Engineer: What is the target, and where does the nanobody sit on it?

Analyst: It is a bacterial RelE/ParE family toxin from a type II toxin-antitoxin system. The site spans its N-terminal strand and the neighboring helices. All structures here, and whether each change helps or hurts binding, are computed predictions that no measurement has confirmed.

Engineer: The target sequence is: MYRIKILPQAQKDLDRLQGKIFNAAKDEIVRLANNPRPYGALKLTNEDGYRVRIGSYRLLYRIDDKAKEVFIYRLKHRKEAYR

The starting nanobody, numbered sequentially rather than by an antibody scheme, is: QVQLVESGGGLVQAGGSLRLSCAASGLTISNYNMAWFRRAPGKEREFVAAILKSDGSTYYADSVKGRFTISRDHAKNTVSLQMNSLRPEDTAVYYCAANWLDVEGALHLKGLYDYWGQGTRVTVSA

Computed backbone of the complex, before any changes:
């Protein structure tokens, strides 16, 4: 099981979520702790990291397999994920 | 069945101290991130303090830093909140909360926590 580290900007991103979308984000974070490379995870080409979909949002993260750690660094709306 | 039961609330004059306790049953606190939240009259529940299961690191809201101390006693399976230099704005119902996920960085978010106590009332008079 991986330890989750939510980085400062991702903390701010999560602070802005409420209700269903917050619960969906929490569920996905729990899922990444169990398996950091689930079906639907995409390795990013323009930066070091991965993304998964959470409704209209994208959760961006990095994996350290040696340390068993997942670093969540952003949660962006899909319109903003490619800027 | 998980239960978190807070105690130690009461009426205290400004500048005074109180120690809150949270007795846990149905869970072993060493396996959980433990936190205190509070709800002032007419306001939403807000973060006060947390202690990480992984290494016992502590985190505090800016408004209580230096005045409040969270601690845990594994033998008694309890979490405590020592509240010093109390102010009228500390008046609230205080809640104990628990989260099993090995996570750092979002401990201030009430939605993270799966288990909650019923609360204990703290009133700080001027």
């Amino acid at each position: 099981m991986y330890r989750i580290k939510i980085l400062p900007q991702a903390q701010k991103d999560l602070d802005r979520l409420q209700g269903k979308i917050f619960n969906a984000a929490k569920d996905e974070i729990v899922r990444l702790a169990n398996n950091p490379r689930p079906y639907g995870a995409l390795k990013l080409t323009n930066e070091d990291g991965y993304r998964v979909r959470i409704g209209s949002y994208r959760l961006l993260y990095r994996i350290d397999d040696k340390a068993k750690e997942v670093f969540i660094y952003r949660l962006k709306h899909r319109k903003e994920a490619y800027r | 069945q998980v239960q978190l039961v807070e105690s130690g609330g009461g009426l205290v004059q400004a500048g005074g101290s109180l120690r809150l306790s949270c007795a846990a049953s149905g869970l072993t606190i060493s396996n959980y991130n433990m936190a205190w939240f509070r709800r002032a009259p007419g306001k939403e529940r807000e973060f006060v303090a947390a202690i990480l299961k992984s290494d016992g690191s502590t985190y505090y809201a800016d408004s209580v830093k230096g005045r409040f101390t969270i601690s845990r006693d594994h033998a008694k399976n309890t979490v405590s909140l020592q509240m010093n230099s109390l102010r009228p704005e500390d008046t609230a119902v205080y809640y104990c909360a628990a989260n099993w996920l090995d996570v750092e960085g979002a401990l201030h978010l009430k939605g993270l926590y799966d288990y909650w106590g019923q609360g204990t009332r703290v009133t700080v008079s001027a």

With that as the template, what does D102E/G105Y/L109V do in CDR3?

Analyst: Binder Asp102 forms a salt bridge with target Arg3 and pairs backbones with Ile4. Gly105's backbone hydrogen-bonds to target Gln11, and Leu109 rests against target Leu14, Asp15 and Phe22. The mutant is expected to be a much weaker binder. It has no reliable pose, so the cause is unclear.

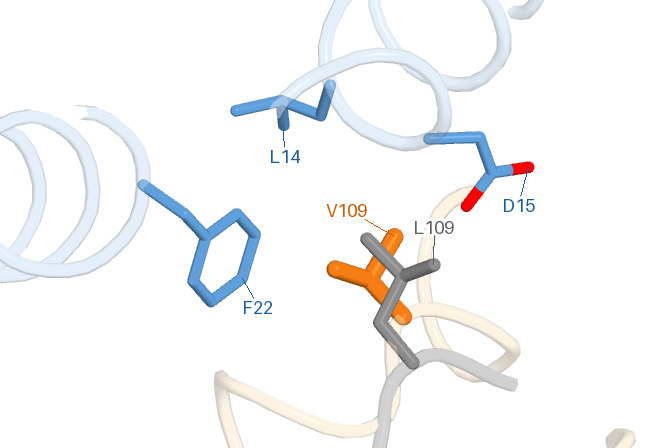
L109V is shown beside target Leu14, Asp15 and Phe22, with the old side chain gray, the new one orange and target residues blue. Here and below, any dashes link polar atoms that lie close in one sampled model; the text counts only contacts that most of the models share.

Engineer: What about E104V/H108T/L112F?

Analyst: Glu104 bridges to target Arg3 and pairs backbones with Ile4 and Ile6. His108 hydrogen-bonds to target Asp15, and Leu112's backbone to target Lys26. The combination is computed to be strongly unfavorable, with no dependable placement. Removing two polar side chains may contribute.

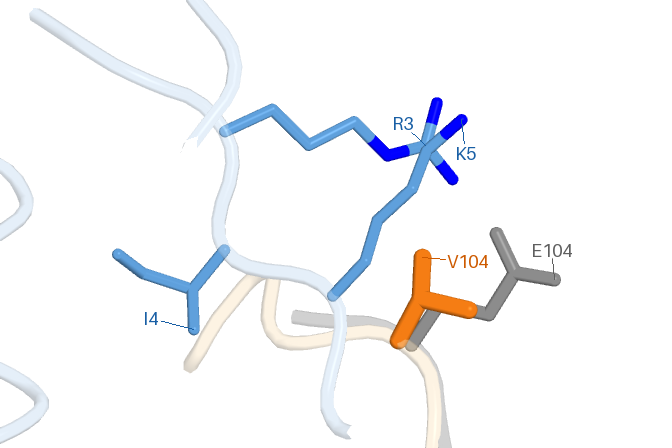
E104V appears with target Arg3, Ile4 and Lys5.

Engineer: And E104D/G105Y/G111L?

Analyst: Glu104 holds the target strand, while the glycine backbones bond to target Gln11 and Lys26. A far weaker binder is expected, and its pose is uncertain. Aspartate may fall short of target Arg3, or the larger residues may crowd the loop.

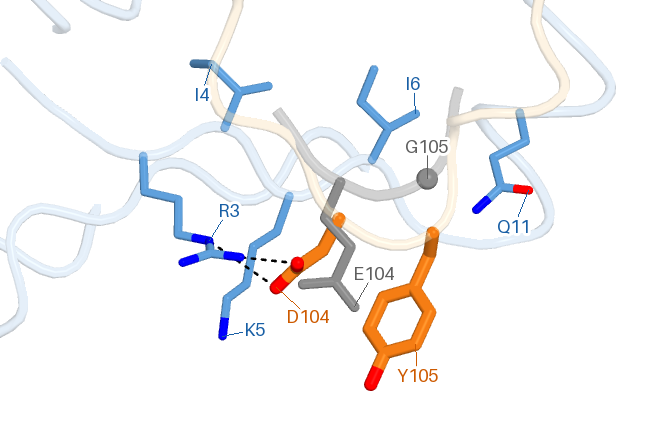
E104D and G105Y are drawn with target Arg3, Ile6 and Gln11.

Engineer: How does G105A/H108F/L109R fare?

Analyst: Gly105 and His108 bond to target Gln11 and Asp15, and Leu109 covers target Leu14 and Phe22. This is computed to be highly unfavorable. No trustworthy pose emerges, though arginine plausibly suits that hydrophobic patch poorly.

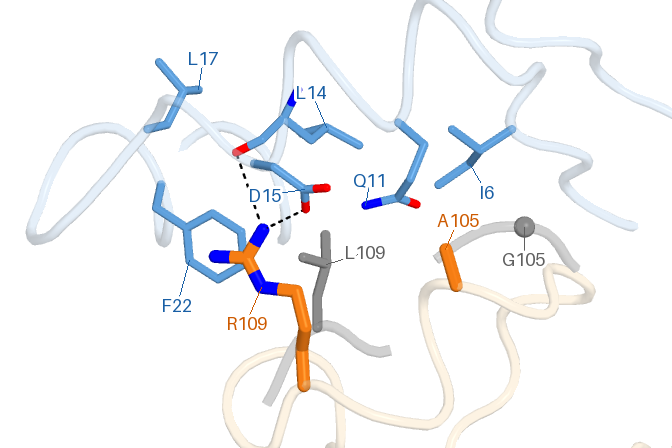
L109R and G105A appear near target Gln11, Leu14, Asp15 and Phe22.

Engineer: What happens with N99L/L109I/G111D?

Analyst: Asn99 has no lasting target contact, Leu109 covers that same patch, and Gly111's backbone bonds to target Lys26. This mutant is expected to be a stronger binder and becomes the template. Ile109 keeps leucine's partners, Asp111 trades the backbone bond for packing on target Phe22, and Leu99 stays off the interface. Binder Leu112 now rests on target Phe22 and Lys26, while Trp100 leaves target Val30. Fuller coverage of Phe22 may explain the gain, but no single mutation can be credited.

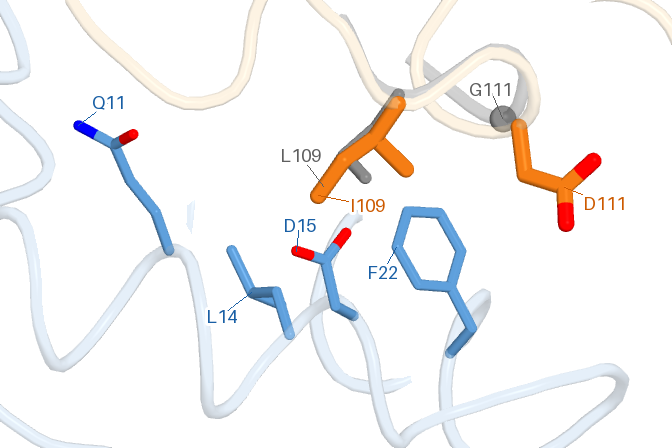
L109I and G111D are shown with target Leu14, Asp15 and Phe22.

Engineer: From there, what does L52K/D102R/Y113F do?

Analyst: Leu52 grazes target Arg3, Asp102 pairs with its charge, and Tyr113 brushes target Lys26. The change is computed to be very unfavorable. Arg102 keeps the backbone bond but sets a positive charge beside Arg3, suggesting repulsion. Lys52 makes no steady contact, and binder Ser54 loses its hydrogen bond to Arg3.

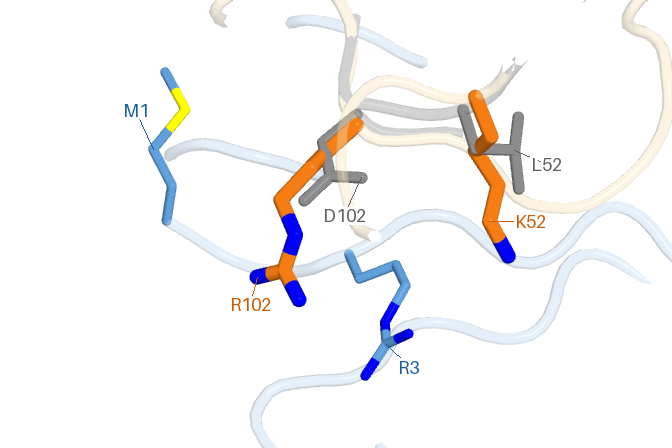
D102R and L52K appear with target Met1 and Arg3.

Engineer: And W100Y/I109L/D111I?

Analyst: Trp100 lies on target Met1, Ile109 on target Leu14, Asp15 and Phe22, and Asp111 on Phe22. The result is expected to be a much weaker binder. Tyr100 hardly reaches Met1, and Leu109 shifts to target Ile6 and Gln11. Although Ile111 touches target Phe22 and Lys26, binder His108 loses Asp15 and Leu112 loses Phe22. The loop seems to settle differently, and its new polar contacts apparently do not compensate.

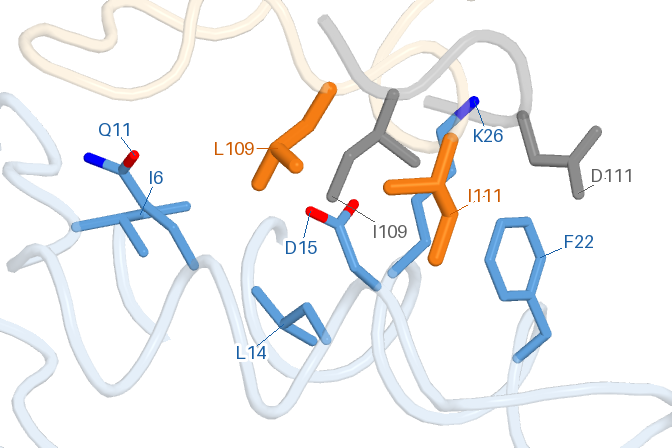
I109L and D111I are drawn with target Ile6, Gln11, Phe22 and Lys26.

Engineer: What about S54V/L101F/E104M?

Analyst: Ser54 and Glu104 both bond to target Arg3, and Leu101 touches target Ile4 and Val30. These mutations are computed to be strongly unfavorable together. Phe101 meets target Ile29 and Val30, and Met104 preserves the backbone pairing. However, neither Val54 nor Met104 offers Arg3 a polar partner, which is the likely cost.

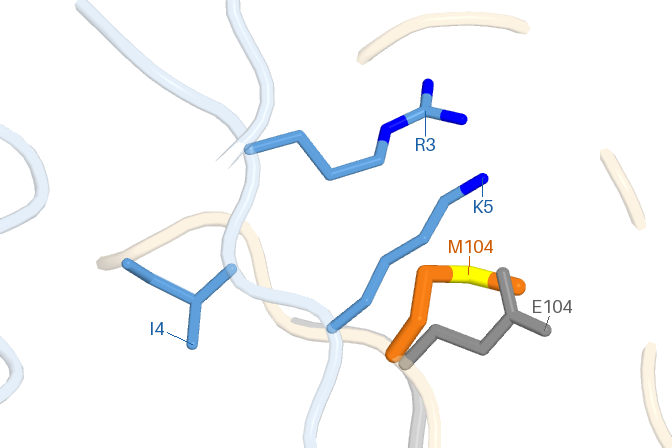
E104M is shown beside target Arg3, Ile4 and Lys5.

Engineer: How about E104L/A106L/L112I?

Analyst: Glu104 bridges to target Arg3, Ala106 sits against target Ile6, and Leu112 against target Phe22 and Lys26. A far weaker binder is expected, without a settled pose. The lost charge or added bulk at 106 could be responsible.

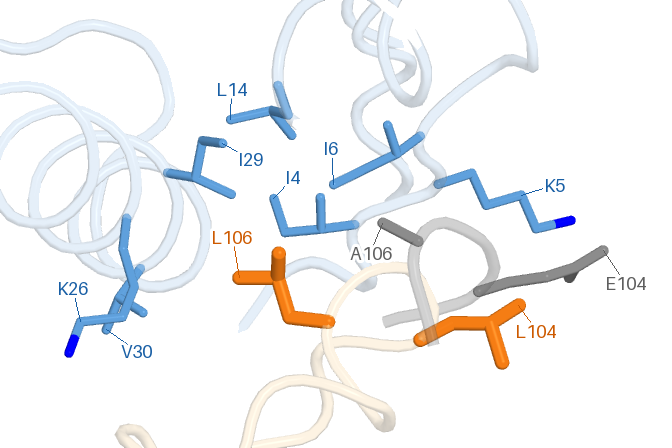
E104L and A106L appear with target Ile4, Lys5, Ile6 and Leu14.

Engineer: What does S54W/I109L/D111Y give?

Analyst: Ser54 bonds to target Arg3, while Ile109 and Asp111 share target Phe22. It is computed to be highly unfavorable. Leu109 and Tyr111 keep the same partners, but Trp54 only leans on Arg3, and binder His108 loses its bond to target Asp15. Those missing hydrogen bonds may matter.

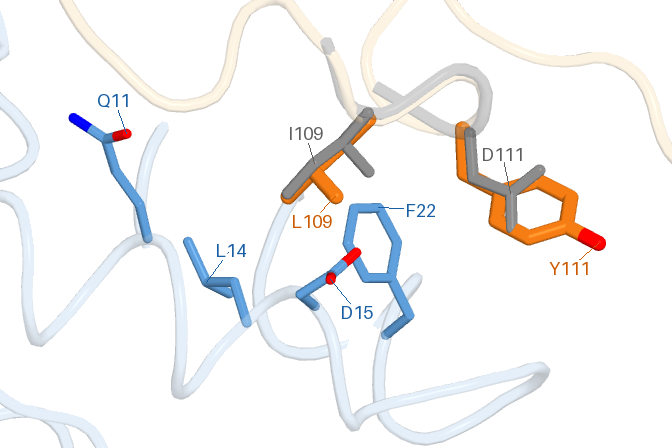
I109L and D111Y are drawn with target Leu14, Asp15 and Phe22.

Engineer: And G105Q/H108P/D114Y?

Analyst: Gly105 skims target Ile6 and Gln11, His108 bonds to target Asp15, and Asp114 forms a salt bridge with target Lys26. The mutant is expected to be a much weaker binder. Its placement is unreliable, but it gives up two polar partners, and proline could distort the loop.

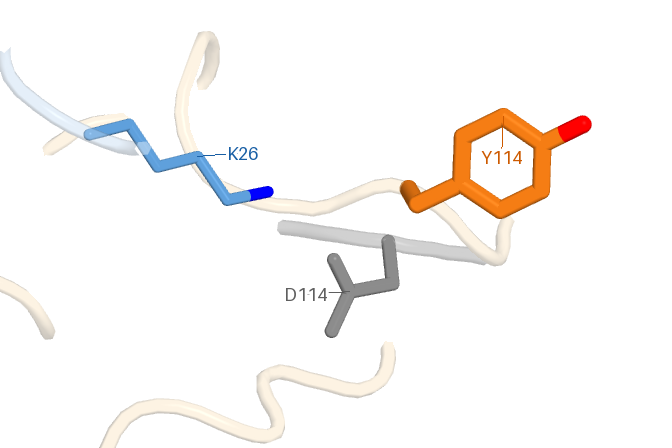
D114Y is laid onto the template's pose beside target Lys26.

Engineer: What about A106S/I109E/L112I?

Analyst: Ala106 touches target Ile6, Ile109 the patch of target Leu14, Asp15 and Phe22, and Leu112 target Phe22 and Lys26. The set is computed to be very unfavorable, leaving no convincing pose. Glutamate probably fits badly between hydrophobic residues and another acid.

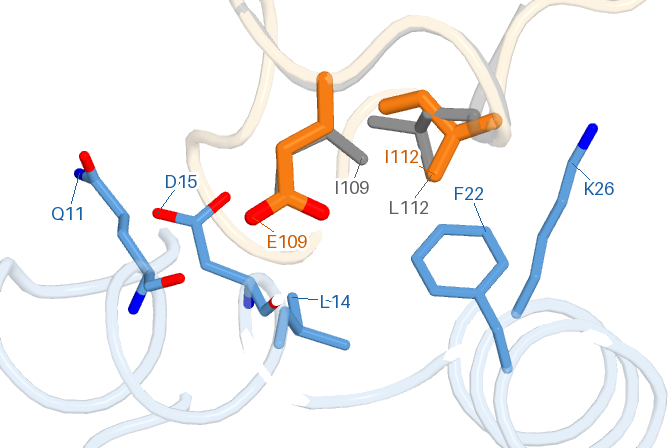
I109E and L112I are overlaid on the template's pose with target Leu14, Asp15, Phe22 and Lys26.

Engineer: How does L52I/D111T do?

Analyst: Leu52 lightly touches target Arg3, and Asp111 rests on target Phe22. Expect a far weaker binder. Ile52 loses that faint contact and Thr111 stays on Phe22, so the contacts do not explain so large a drop.

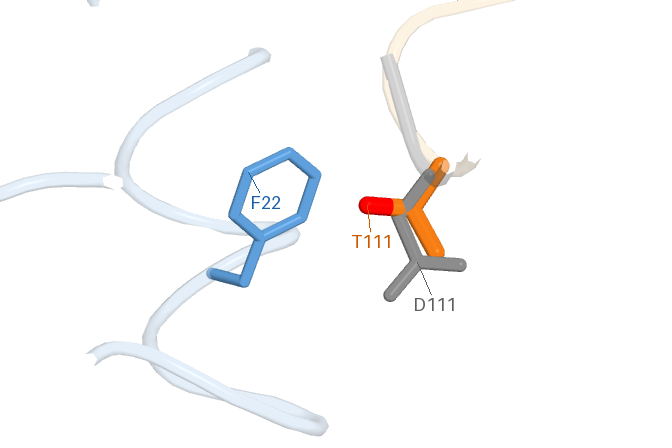
D111T appears next to target Phe22.

Engineer: And L52Y/S54R/D114P?

Analyst: Leu52 and Ser54 adjoin target Arg3, and Asp114 pairs with target Lys26. This is computed to be strongly unfavorable, with the pose unresolved. Adding positive charge near Arg3 and removing Lys26's partner are both plausible causes.

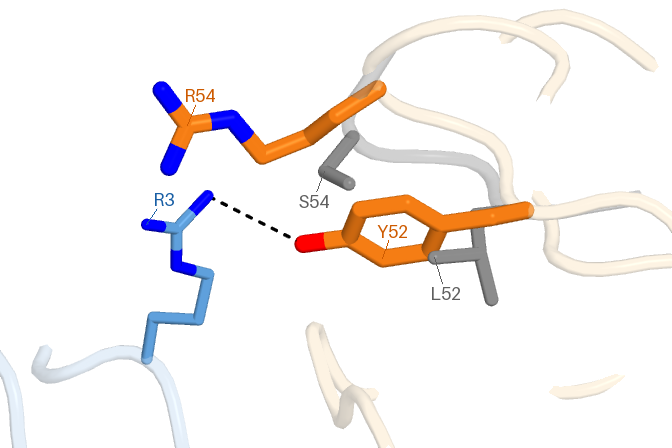
S54R and L52Y are shown with target Arg3.

Engineer: What happens with D55G/L112I?

Analyst: Asp55 has no stable target contact. Leu112 lies against target Phe22 and Lys26, its backbone bonding to the latter. A stronger binder is expected, so both mutations join the template. Ile112 keeps those contacts, binder Ala106 gains a backbone bond to target Gln11, and Ser54 loses its bond to target Arg3. The cause is unclear, but the earlier losses involving L112I probably reflect its companion mutations.

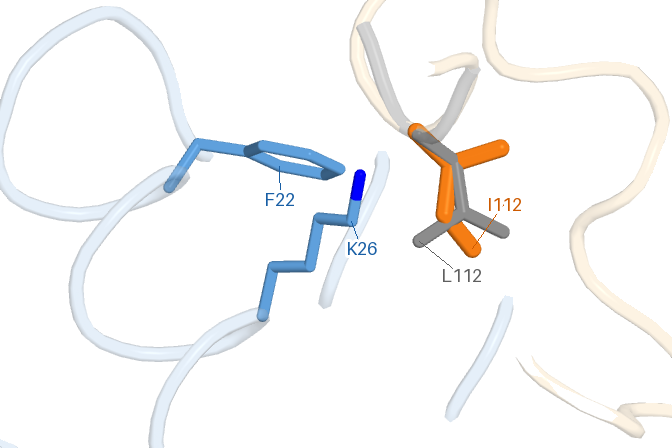
L112I is drawn with target Phe22 and Lys26.

Engineer: What about K53G/V103L?

Analyst: Lys53 makes no persistent contact, while Val103 nestles against target Ile4 and Ile6. The pair is computed to be highly unfavorable and gives no reliable pose. Valine's beta-branched shape may suit strand pairing better, though glycine could also loosen CDR2.

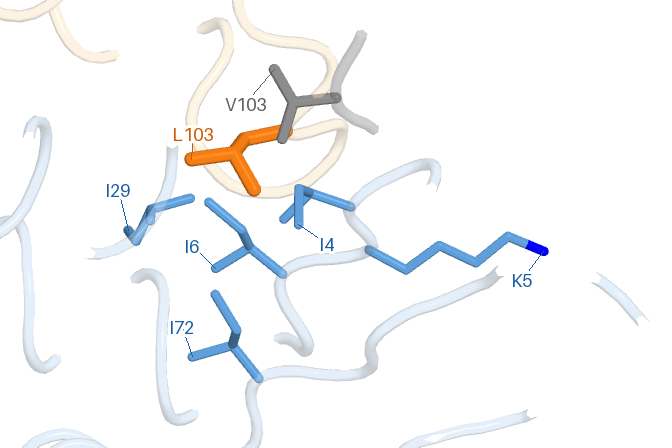
V103L is placed on the template's pose near target Ile4, Ile6 and Ile29.

Engineer: And N31T/Y32F/L107G?

Analyst: None of these binder residues steadily touches the target. The mutant is expected to be a stronger binder and becomes the template. The new residues also stay clear. Binder Ser54 now leans on target Arg3, Ala106 loses its bond to target Gln11, and His108 and Ile109 stop packing against target Asp15. The contacts do not explain the gain, which might come from loop shape.

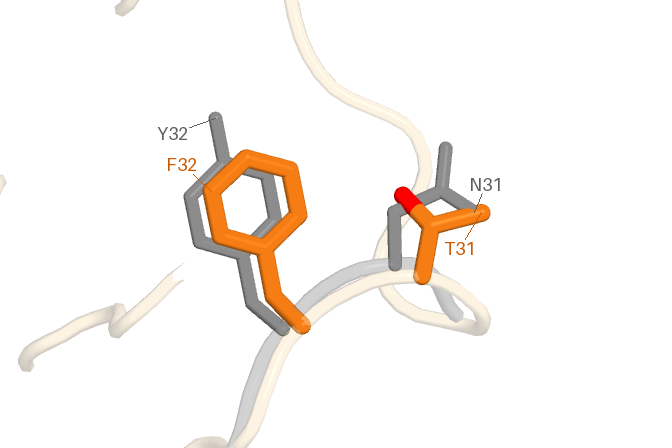
N31T and Y32F are shown, with no target residue close enough to draw.

Engineer: Which design is best overall?

Analyst: The one carrying N31T/Y32F/D55G/N99L/L107G/L109I/G111D/L112I is expected to be a much stronger binder than the start, with a confidently predicted interface. Its sequence is: QVQLVESGGGLVQAGGSLRLSCAASGLTISTFNMAWFRRAPGKEREFVAAILKSGGSTYYADSVKGRFTISRDHAKNTVSLQMNSLRPEDTAVYYCAALWLDVEGAGHIKDIYDYWGQGTRVTVSA

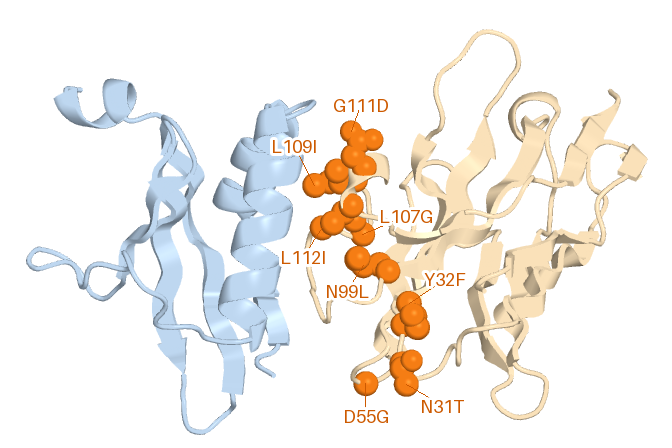
The final complex shows the target in pale blue and the binder in pale orange, with changed side chains as orange spheres.

Engineer: So what does this target want from a binder?

Analyst: The predictions favor a CDR3 that pairs backbones with target Ile4 and Ile6, with Val103 between Asp102 and Glu104, whose charges meet target Arg3. Hydrophobic Trp100 and Leu101 cover target Met1 and Val30. Along the helices, they favor Ile109 on target Leu14 and Phe22, Asp111 and Ile112 around Phe22, His108 bonding to target Asp15, and acidic Asp114 facing target Lys26.

They disfavor positive charge near target Arg3, removing the interface acids, charge at binder position 109, and extra bulk at 103, 105 or 106. Because the mutations come in groups, each preference remains an inference.